Biochemist: The target is thiamine-phosphate synthase from Lactococcus lactis subsp. cremoris.

Target sequence: MTNKTLDLSVYFIAGAQNFSECSLDGATQKIALIIKSGVTVYQFRDKGTIYKEQKQRLSIAQKLQKVSEEAGVSFIVNDDVELARELNADGIHIGQTDESVSKVREKVGQEMWLGLSVTKADELKTAQSSGADYLGIGPIYPTNSKNDAAKPIGIKDLRLMLLENQLPIVGIGGITQDSLTELSAIGLDGLAVISLLTEAENPKKVAQMIRQKITKNG

Starting minibinder: EQYYPYGGVLVSGGVLRRMAWLRAAKELYDRIKREERRLTRADVAAMPNFSDDEKERAWEHLAAILN

The predicted pose of the binder on its target:
Amino acid sequence: MTNKTLDLSVYFIAGAQNFSECSLDGATQKIALIIKSGVTVYQFRDKGTIYKEQKQRLSIAQKLQKVSEEAGVSFIVNDDVELARELNADGIHIGQTDESVSKVREKVGQEMWLGLSVTKADELKTAQSSGADYLGIGPIYPTNSKNDAAKPIGIKDLRLMLLENQLPIVGIGGITQDSLTELSAIGLDGLAVISLLTEAENPKKVAQMIRQKITKNG
Amino acid sequence: EQYYPYGGVLVSGGVLRRMAWLRAAKELYDRIKREERRLTRADVAAMPNFSDDEKERAWEHLAAILN
């Protein structure tokens, strides 16, 4: 059995919708550059509503998967079980309103990483016994990066949730450069960001800063 | 940089150290709730199976919750 590694430290999430002033090709090129900037995970979070043909979305995902592979970055697909299967992605990430973890696992097998979102404290207990490999917990802070973001958890409740948690955790939602010091002290395995990287002038510097904060406070 | 298995995911040594003191923090938190009293430094020092560093970091985490 060959062990795959999944390093959650610097978890980049993006799709074409995060670059609304770019062509699809322009957005893809910008995402590819950020993938090469020292992130450890790239999640393909592309809702698909802007594509006229499924071939176009698949082609972009294949390109970004290849870029990720060449950069040593784990490639994770958001929500789309069929795309994750077709690409043989490194992982799939699902939310509370998607198919159950057990049903997704039946479709993708035991070797693909499976992440599950947790948006409030009362979801945590069930999520830990679901069969997921890691959890994404958030939104921690208020955020505009997801259209349907849940109410922010806040730092105090996040600290309480960490006492009960038994799975690897990536924190998400509303993370800014100013919040990194606070987050580095509370025991997360990584930080997932969208706008902090997609809007960065220097994504290499941002990725390095996140990694340093996450690894130094161990 | 070294990585270690954790729940099927490889994590850094810094994350493992963090997970260790979080386990100490949970033990202290559970004691506070169960015994309905403040714990002292002596109570913390007496904890088995944790290093002094893990105990100190656990105490700091709980202080941030209880304030």

Structural biologist: Every structure and every verdict on binding here comes from computation, not measurement.

Biochemist: Can you tell me whether G7Y together with Y29I damages the interface?

Structural biologist: Yes, predicted binding suffers badly. In the starting binder, Tyr29 on helix 1 rests against the target's Leu160 and Leu163, while Gly7, in a loop, grazes the target's Asp133. The mutant cannot be placed reliably on the target. Losing the aromatic ring or crowding the loop could each be responsible. The starting design remains the running best.

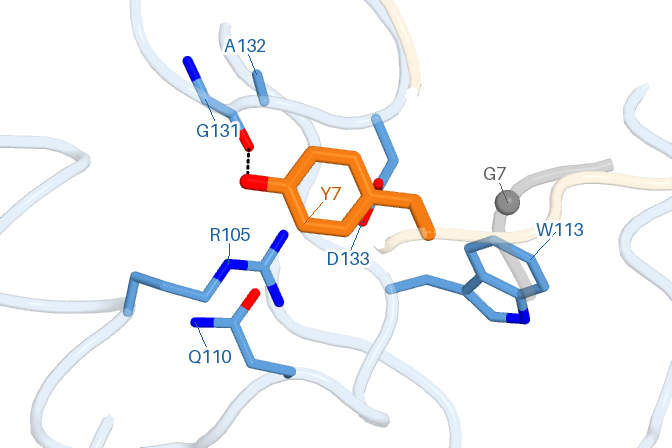
G7Y near target Trp113 and Asp133, with the old binder laid onto the new pose, the old side chain gray, the new one orange and target residues blue. The close-ups each come from a single predicted structure, whose polar contacts are dashed; a bond that most other predictions lack is treated as absent in the text.

Biochemist: Should I expect Y6D to leave binding intact, or change it?

Structural biologist: Expect it to stay about intact. On strand 1, the binder's Tyr6 hydrogen-bonds to the backbone of target Gln166 and lies against Leu167 and Pro168. Aspartate makes no lasting contact, but new hydrogen bonds elsewhere, including binder Arg23 to target Gln166, may compensate. The substitution is not kept.

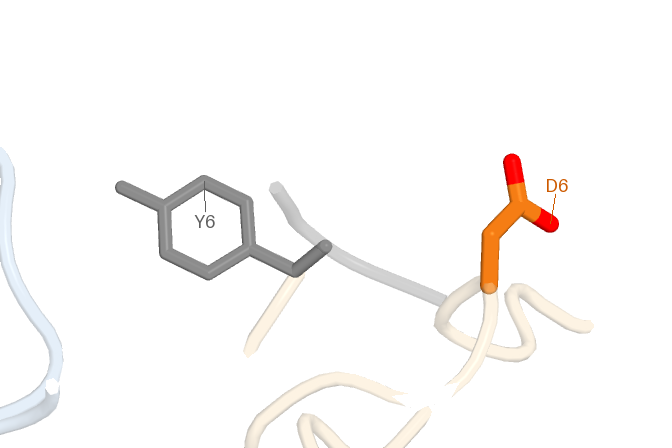
Y6D, with the old binder laid onto the new pose and no target residue near enough to draw.

Biochemist: Suppose someone swaps in P5W and H61F. Is that an upgrade?

Structural biologist: Yes, a large predicted upgrade. The binder's His61, on helix 3, hydrogen-bonds to target Arg159 and touches Leu163. Phenylalanine gives up the hydrogen bonding but keeps both neighbours and adds target Leu162 and Ile186 as the pose shifts, suggesting that this patch suits a nonpolar ring. On binder strand 1, Pro5 has no stable contact and Trp5 only brushes target Thr2. The credit belongs to the pair, and both enter the running best.

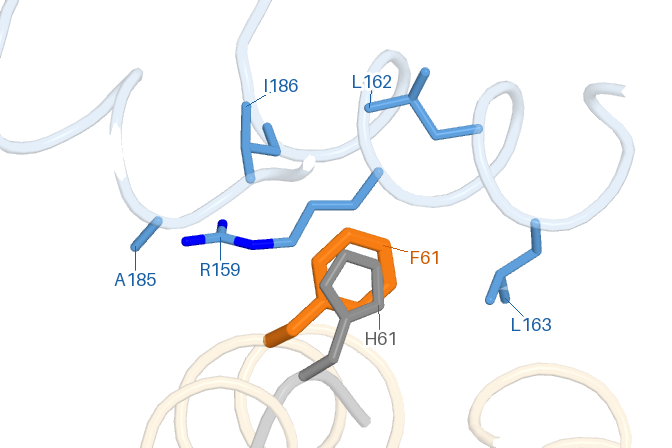
H61F among target Arg159, Leu162, Leu163 and Ile186.

Biochemist: Should K26S go into the affinity-maturation round?

Structural biologist: No; it seems to undermine modelled binding severely. The binder's Lys26, on helix 1, leans on target Leu163 and forms a salt bridge with Glu164. Serine is short and uncharged, so it probably can do neither job, and no dependable binding pose emerges. Lysine stays.

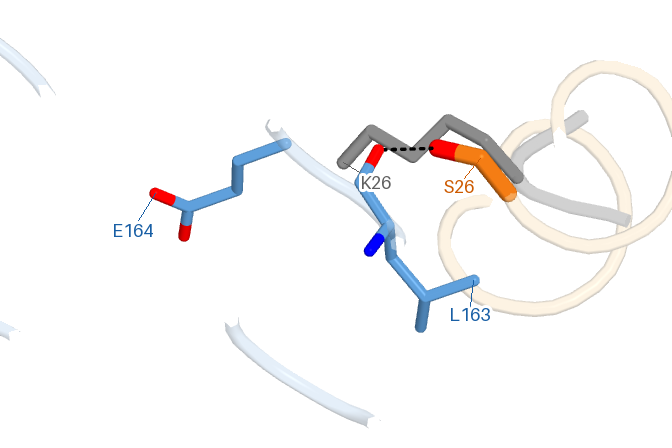
K26S beside target Leu163 and Glu164.

Biochemist: Does F61H with I65V make the binder stick better?

Structural biologist: No, it makes predicted binding far worse. On binder helix 3, Phe61 covers target Arg159, Leu162, Leu163 and Ile186, and Ile65 meets target Arg159 and Leu160. The mutant's placement is too uncertain to read contacts from. A more polar ring and a shorter side chain plausibly weaken the same hydrophobic face, and neither is adopted.

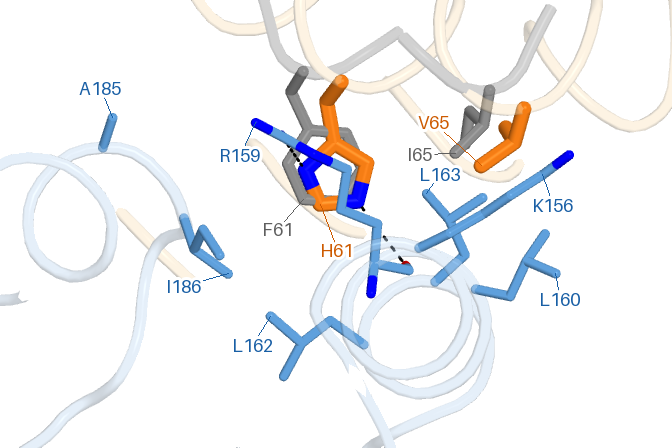
F61H and I65V with target Arg159, Leu160, Leu163 and Ile186.

Biochemist: Does V15Y harm the interface?

Structural biologist: Yes, binding is expected to suffer greatly. The binder's Val15, on helix 1, sits against target Asp189. Tyrosine keeps that contact and also reaches target Pro168, but nearby binder Arg18 loses its hydrogen bond to the backbone of target Gly187. The bulky ring may disturb its neighbours more than it helps, so valine remains.

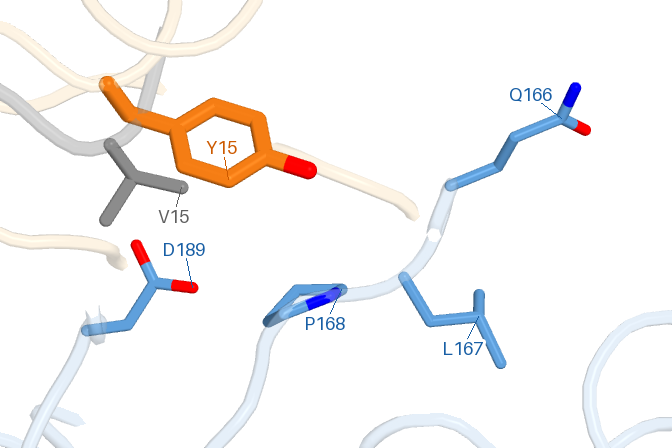
V15Y next to target Pro168 and Asp189.

Biochemist: Would M19R leave binding as it is, or change it?

Structural biologist: Change it, much for the worse in this prediction. The binder's Met19, on helix 1, nestles against target Gln166, Leu167 and Pro168. Arginine instead hydrogen-bonds to the Leu167 backbone and forms a salt bridge with target Asp189. The pose shifts, and binder Val9 and Val15 lose their contacts with target Asp133 and Asp189, respectively. In this design the rearrangement may cost more than the charge pair repays, and methionine is retained.

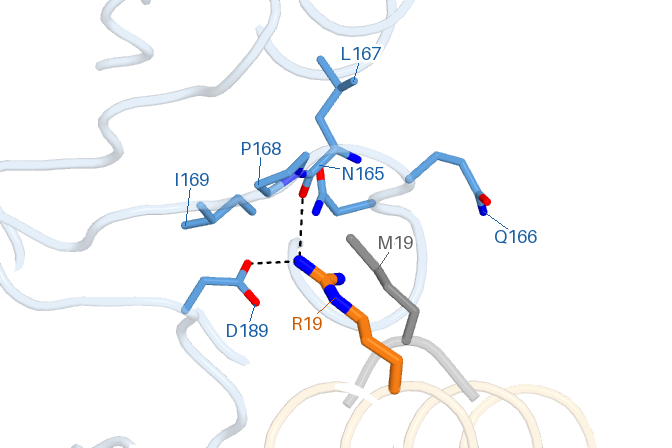
M19R with target Gln166, Leu167, Pro168 and Asp189.

Biochemist: Would swapping in L10R be an upgrade?

Structural biologist: No, a steep computed downgrade. On strand 2, the binder's Leu10 touches target Asn3 and shares a backbone-to-backbone hydrogen bond with target Leu6. Arginine loses both and lies against target Thr5. A side chain can affect main-chain pairing, and this long, charged one may pull the strand out of position. The running best keeps leucine.

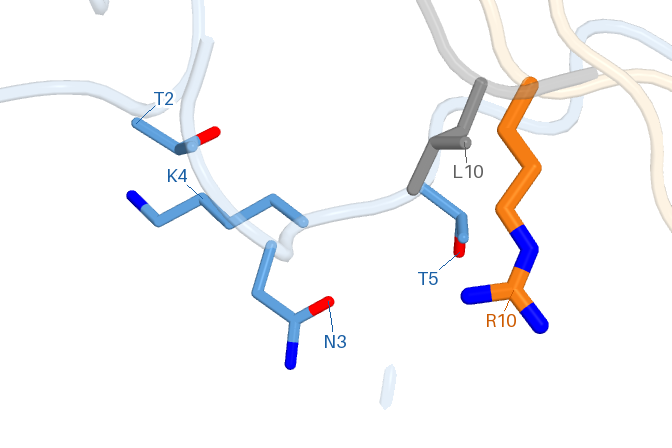
L10R alongside target Thr2, Asn3, Lys4 and Thr5.

Biochemist: Does A25L belong in affinity maturation?

Structural biologist: Yes; it seems to boost predicted binding, and it joins the running best. Alanine and leucine alike only skim target Leu163 from helix 1, so direct contact does not explain the gain. The larger side chain may adjust how the helix sits, since binder Trp21 now settles against target Ile186 and Gly187, and binder Arg18 moves its hydrogen bond from the backbone of target Gly187 to that of Leu188.

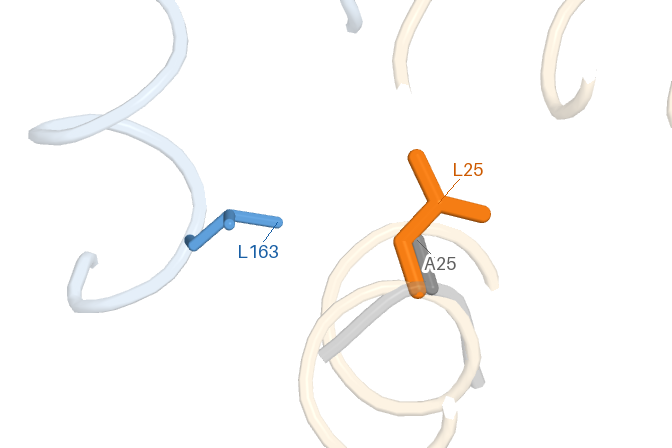
A25L near target Leu163.

Biochemist: With Leu25 now in the binder, does M19R make it stick better?

Structural biologist: Yes, here it improves modelled binding. The binder's Met19 rests on target Leu167 and Pro168, whereas arginine touches Gln166, hydrogen-bonds to the Gly187 backbone and again pairs with Asp189. This time the pose holds and the other contacts survive. The two backgrounds differ only by A25L, which suggests that leucine lets the helix accommodate the salt bridge. M19R is carried forward.

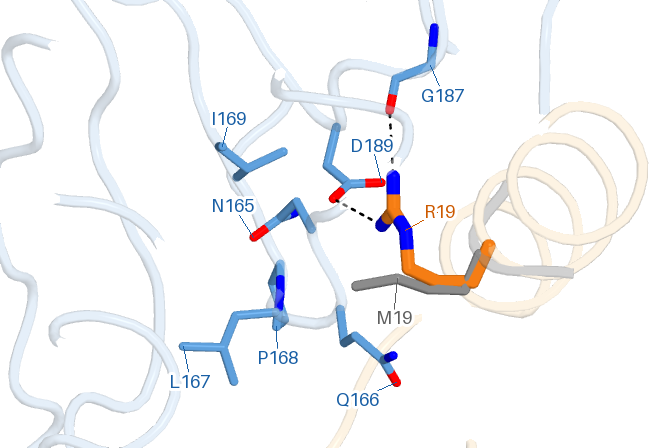
M19R with target Gln166, Gly187 and Asp189.

Biochemist: Can you say whether G14A plus I65V damages the interface?

Structural biologist: Yes, computed binding suffers. Binder position 14, on helix 1, just grazes target Gly218 either way, and valine at binder position 65 still meets target Arg159 and Leu160. Elsewhere, binder Arg57 loses its hydrogen bonds to target Ala185 and Asn217. Looser packing by valine or a nudge from alanine's methyl group could contribute, but the effects cannot be separated. Both are left out.

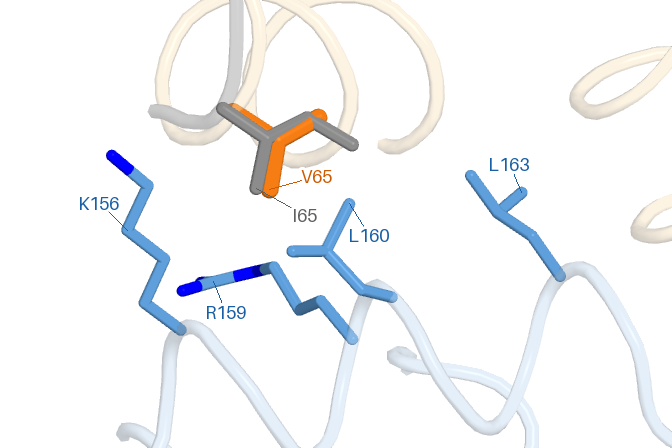
I65V facing target Lys156, Arg159, Leu160 and Leu163.

Biochemist: Should I expect S51T to change binding?

Structural biologist: No, it is predicted to leave binding intact. The binder's Ser51 is in a loop with no persistent target contact, and threonine has none either. A conservative change away from the interface presumably has little to act on, and the running best stays as it is.

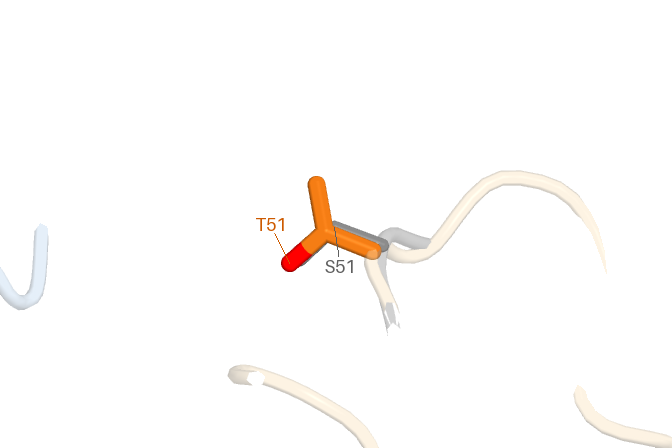
S51T, with no target residue close enough to show.

Biochemist: Suppose Y6T goes in. Would that be an upgrade?

Structural biologist: No, a major downgrade in the prediction. The binder's Tyr6 hydrogen-bonds to the target's Gln166 backbone and lies against Gln166 and Pro168. Threonine loses all of this, and binder Tyr3, Val9 and Val15 also shed contacts. Yet aspartate is tolerated here in the starting design, so losing the ring is not a full explanation. The background may matter, or the particular replacement. Tyrosine stays.

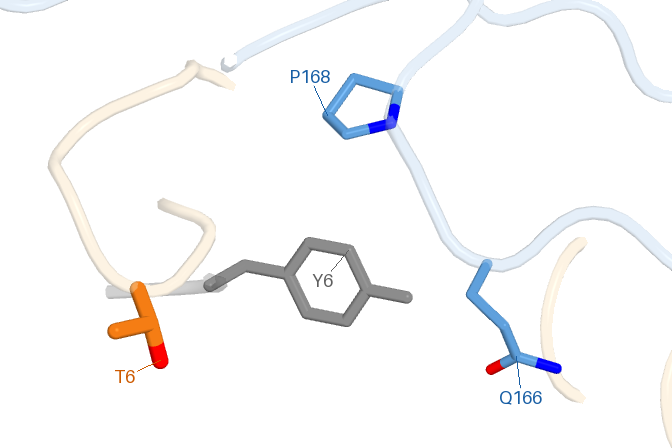
Y6T beside target Gln166 and Pro168.

Biochemist: Should R57T be included in the maturation round?

Structural biologist: No; it appears to weaken predicted binding sharply. From helix 3, the binder's Arg57 lies against target Ala185 and Asn217, hydrogen-bonding to Asn217 and to the Ala185 backbone. Threonine merely touches Ala185, probably lacking the reach for the rest. The backbone bond between binder Leu10 and target Leu6 disappears too. Arginine is kept.

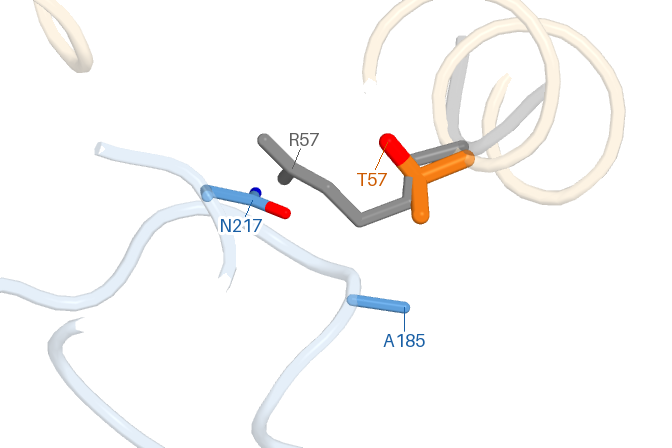
R57T with target Ala185 and Asn217.

Biochemist: My panel also has A45D with F61H. Does that mutant stick better?

Structural biologist: No, its modelled binding is worse. Binder position 45, on helix 2, makes no consistent target contact with either residue. Histidine at binder position 61 restores hydrogen bonding to target Arg159 and keeps Ile186, but loses phenylalanine's contact with Leu163. That fits a preference for a nonpolar ring, though an indirect effect of the new aspartate cannot be excluded. Neither substitution is taken up.

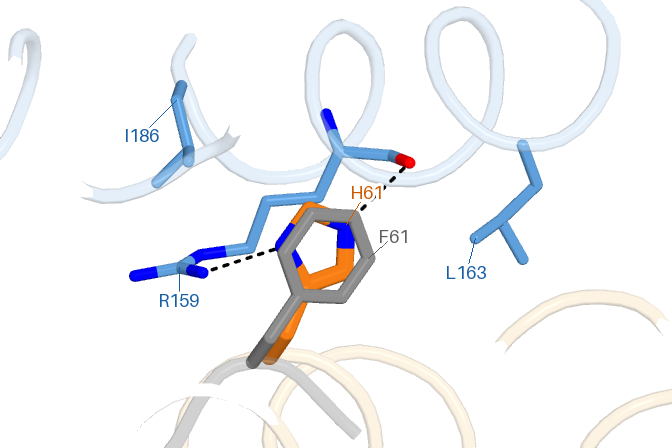
F61H among target Arg159, Leu163 and Ile186.

Biochemist: Does R18N damage the interface?

Structural biologist: No, binding is predicted to hold. The binder's Arg18, on helix 1, forms a salt bridge with target Asp189, hydrogen-bonds to the Leu188 and Ile214 backbones, and touches Gly187, Asn217 and Gly218. Asparagine keeps the Gly187 and Leu188 contacts and hydrogen-bonds to Asp189 and Asn217. A neutral polar group seems sufficient, perhaps because binder Arg19 already offers Asp189 a positive partner. The running best is unchanged.

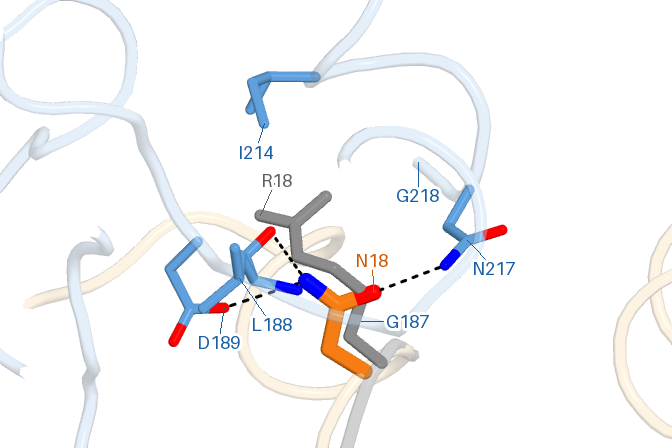
R18N with target Gly187, Leu188, Asp189 and Asn217.

Biochemist: Which design comes out best overall?

Structural biologist: The one carrying P5W, M19R, A25L and H61F. Its predicted binding is far better than the starting design's, and its interface is modelled with confidence.

Final sequence: EQYYWYGGVLVSGGVLRRRAWLRALKELYDRIKREERRLTRADVAAMPNFSDDEKERAWEFLAAILN

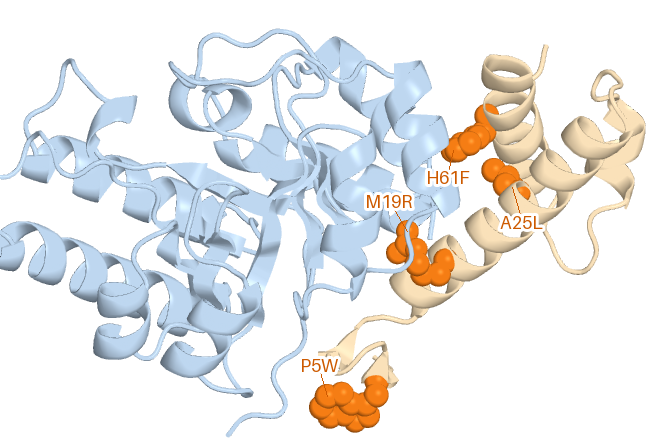
The whole final complex, with the target pale blue, the binder pale orange and the side chains that differ from the start as orange spheres.

Biochemist: What does this target want from a binder?

Structural biologist: The predictions favor nonpolar cover for the target's Leu160, Leu162, Leu163 and Ile186, supplied by the binder's aromatic Trp21, Tyr29 and Phe61 and aliphatic Leu22 and Ile65. Around that patch they favor long, positive binder side chains: Lys26 for target Glu164, Arg57 for target Ala185 and Asn217, and Arg19 for target Asp189, the last only with Leu25 in the binder. On the binder's strands, they favor Tyr6 against target Gln166 and Pro168, and Leu10 paired with the backbone of target Leu6.

Binder position 18 tolerates asparagine, and position 51 threonine. The predictions argue against short polar residues at binder positions 26 and 57, threonine at 6, arginine at 10 and a bulky ring at 15. Histidine at 61, valine at 65 and G7Y with Y29I also look unfavorable, although that evidence comes only from paired substitutions.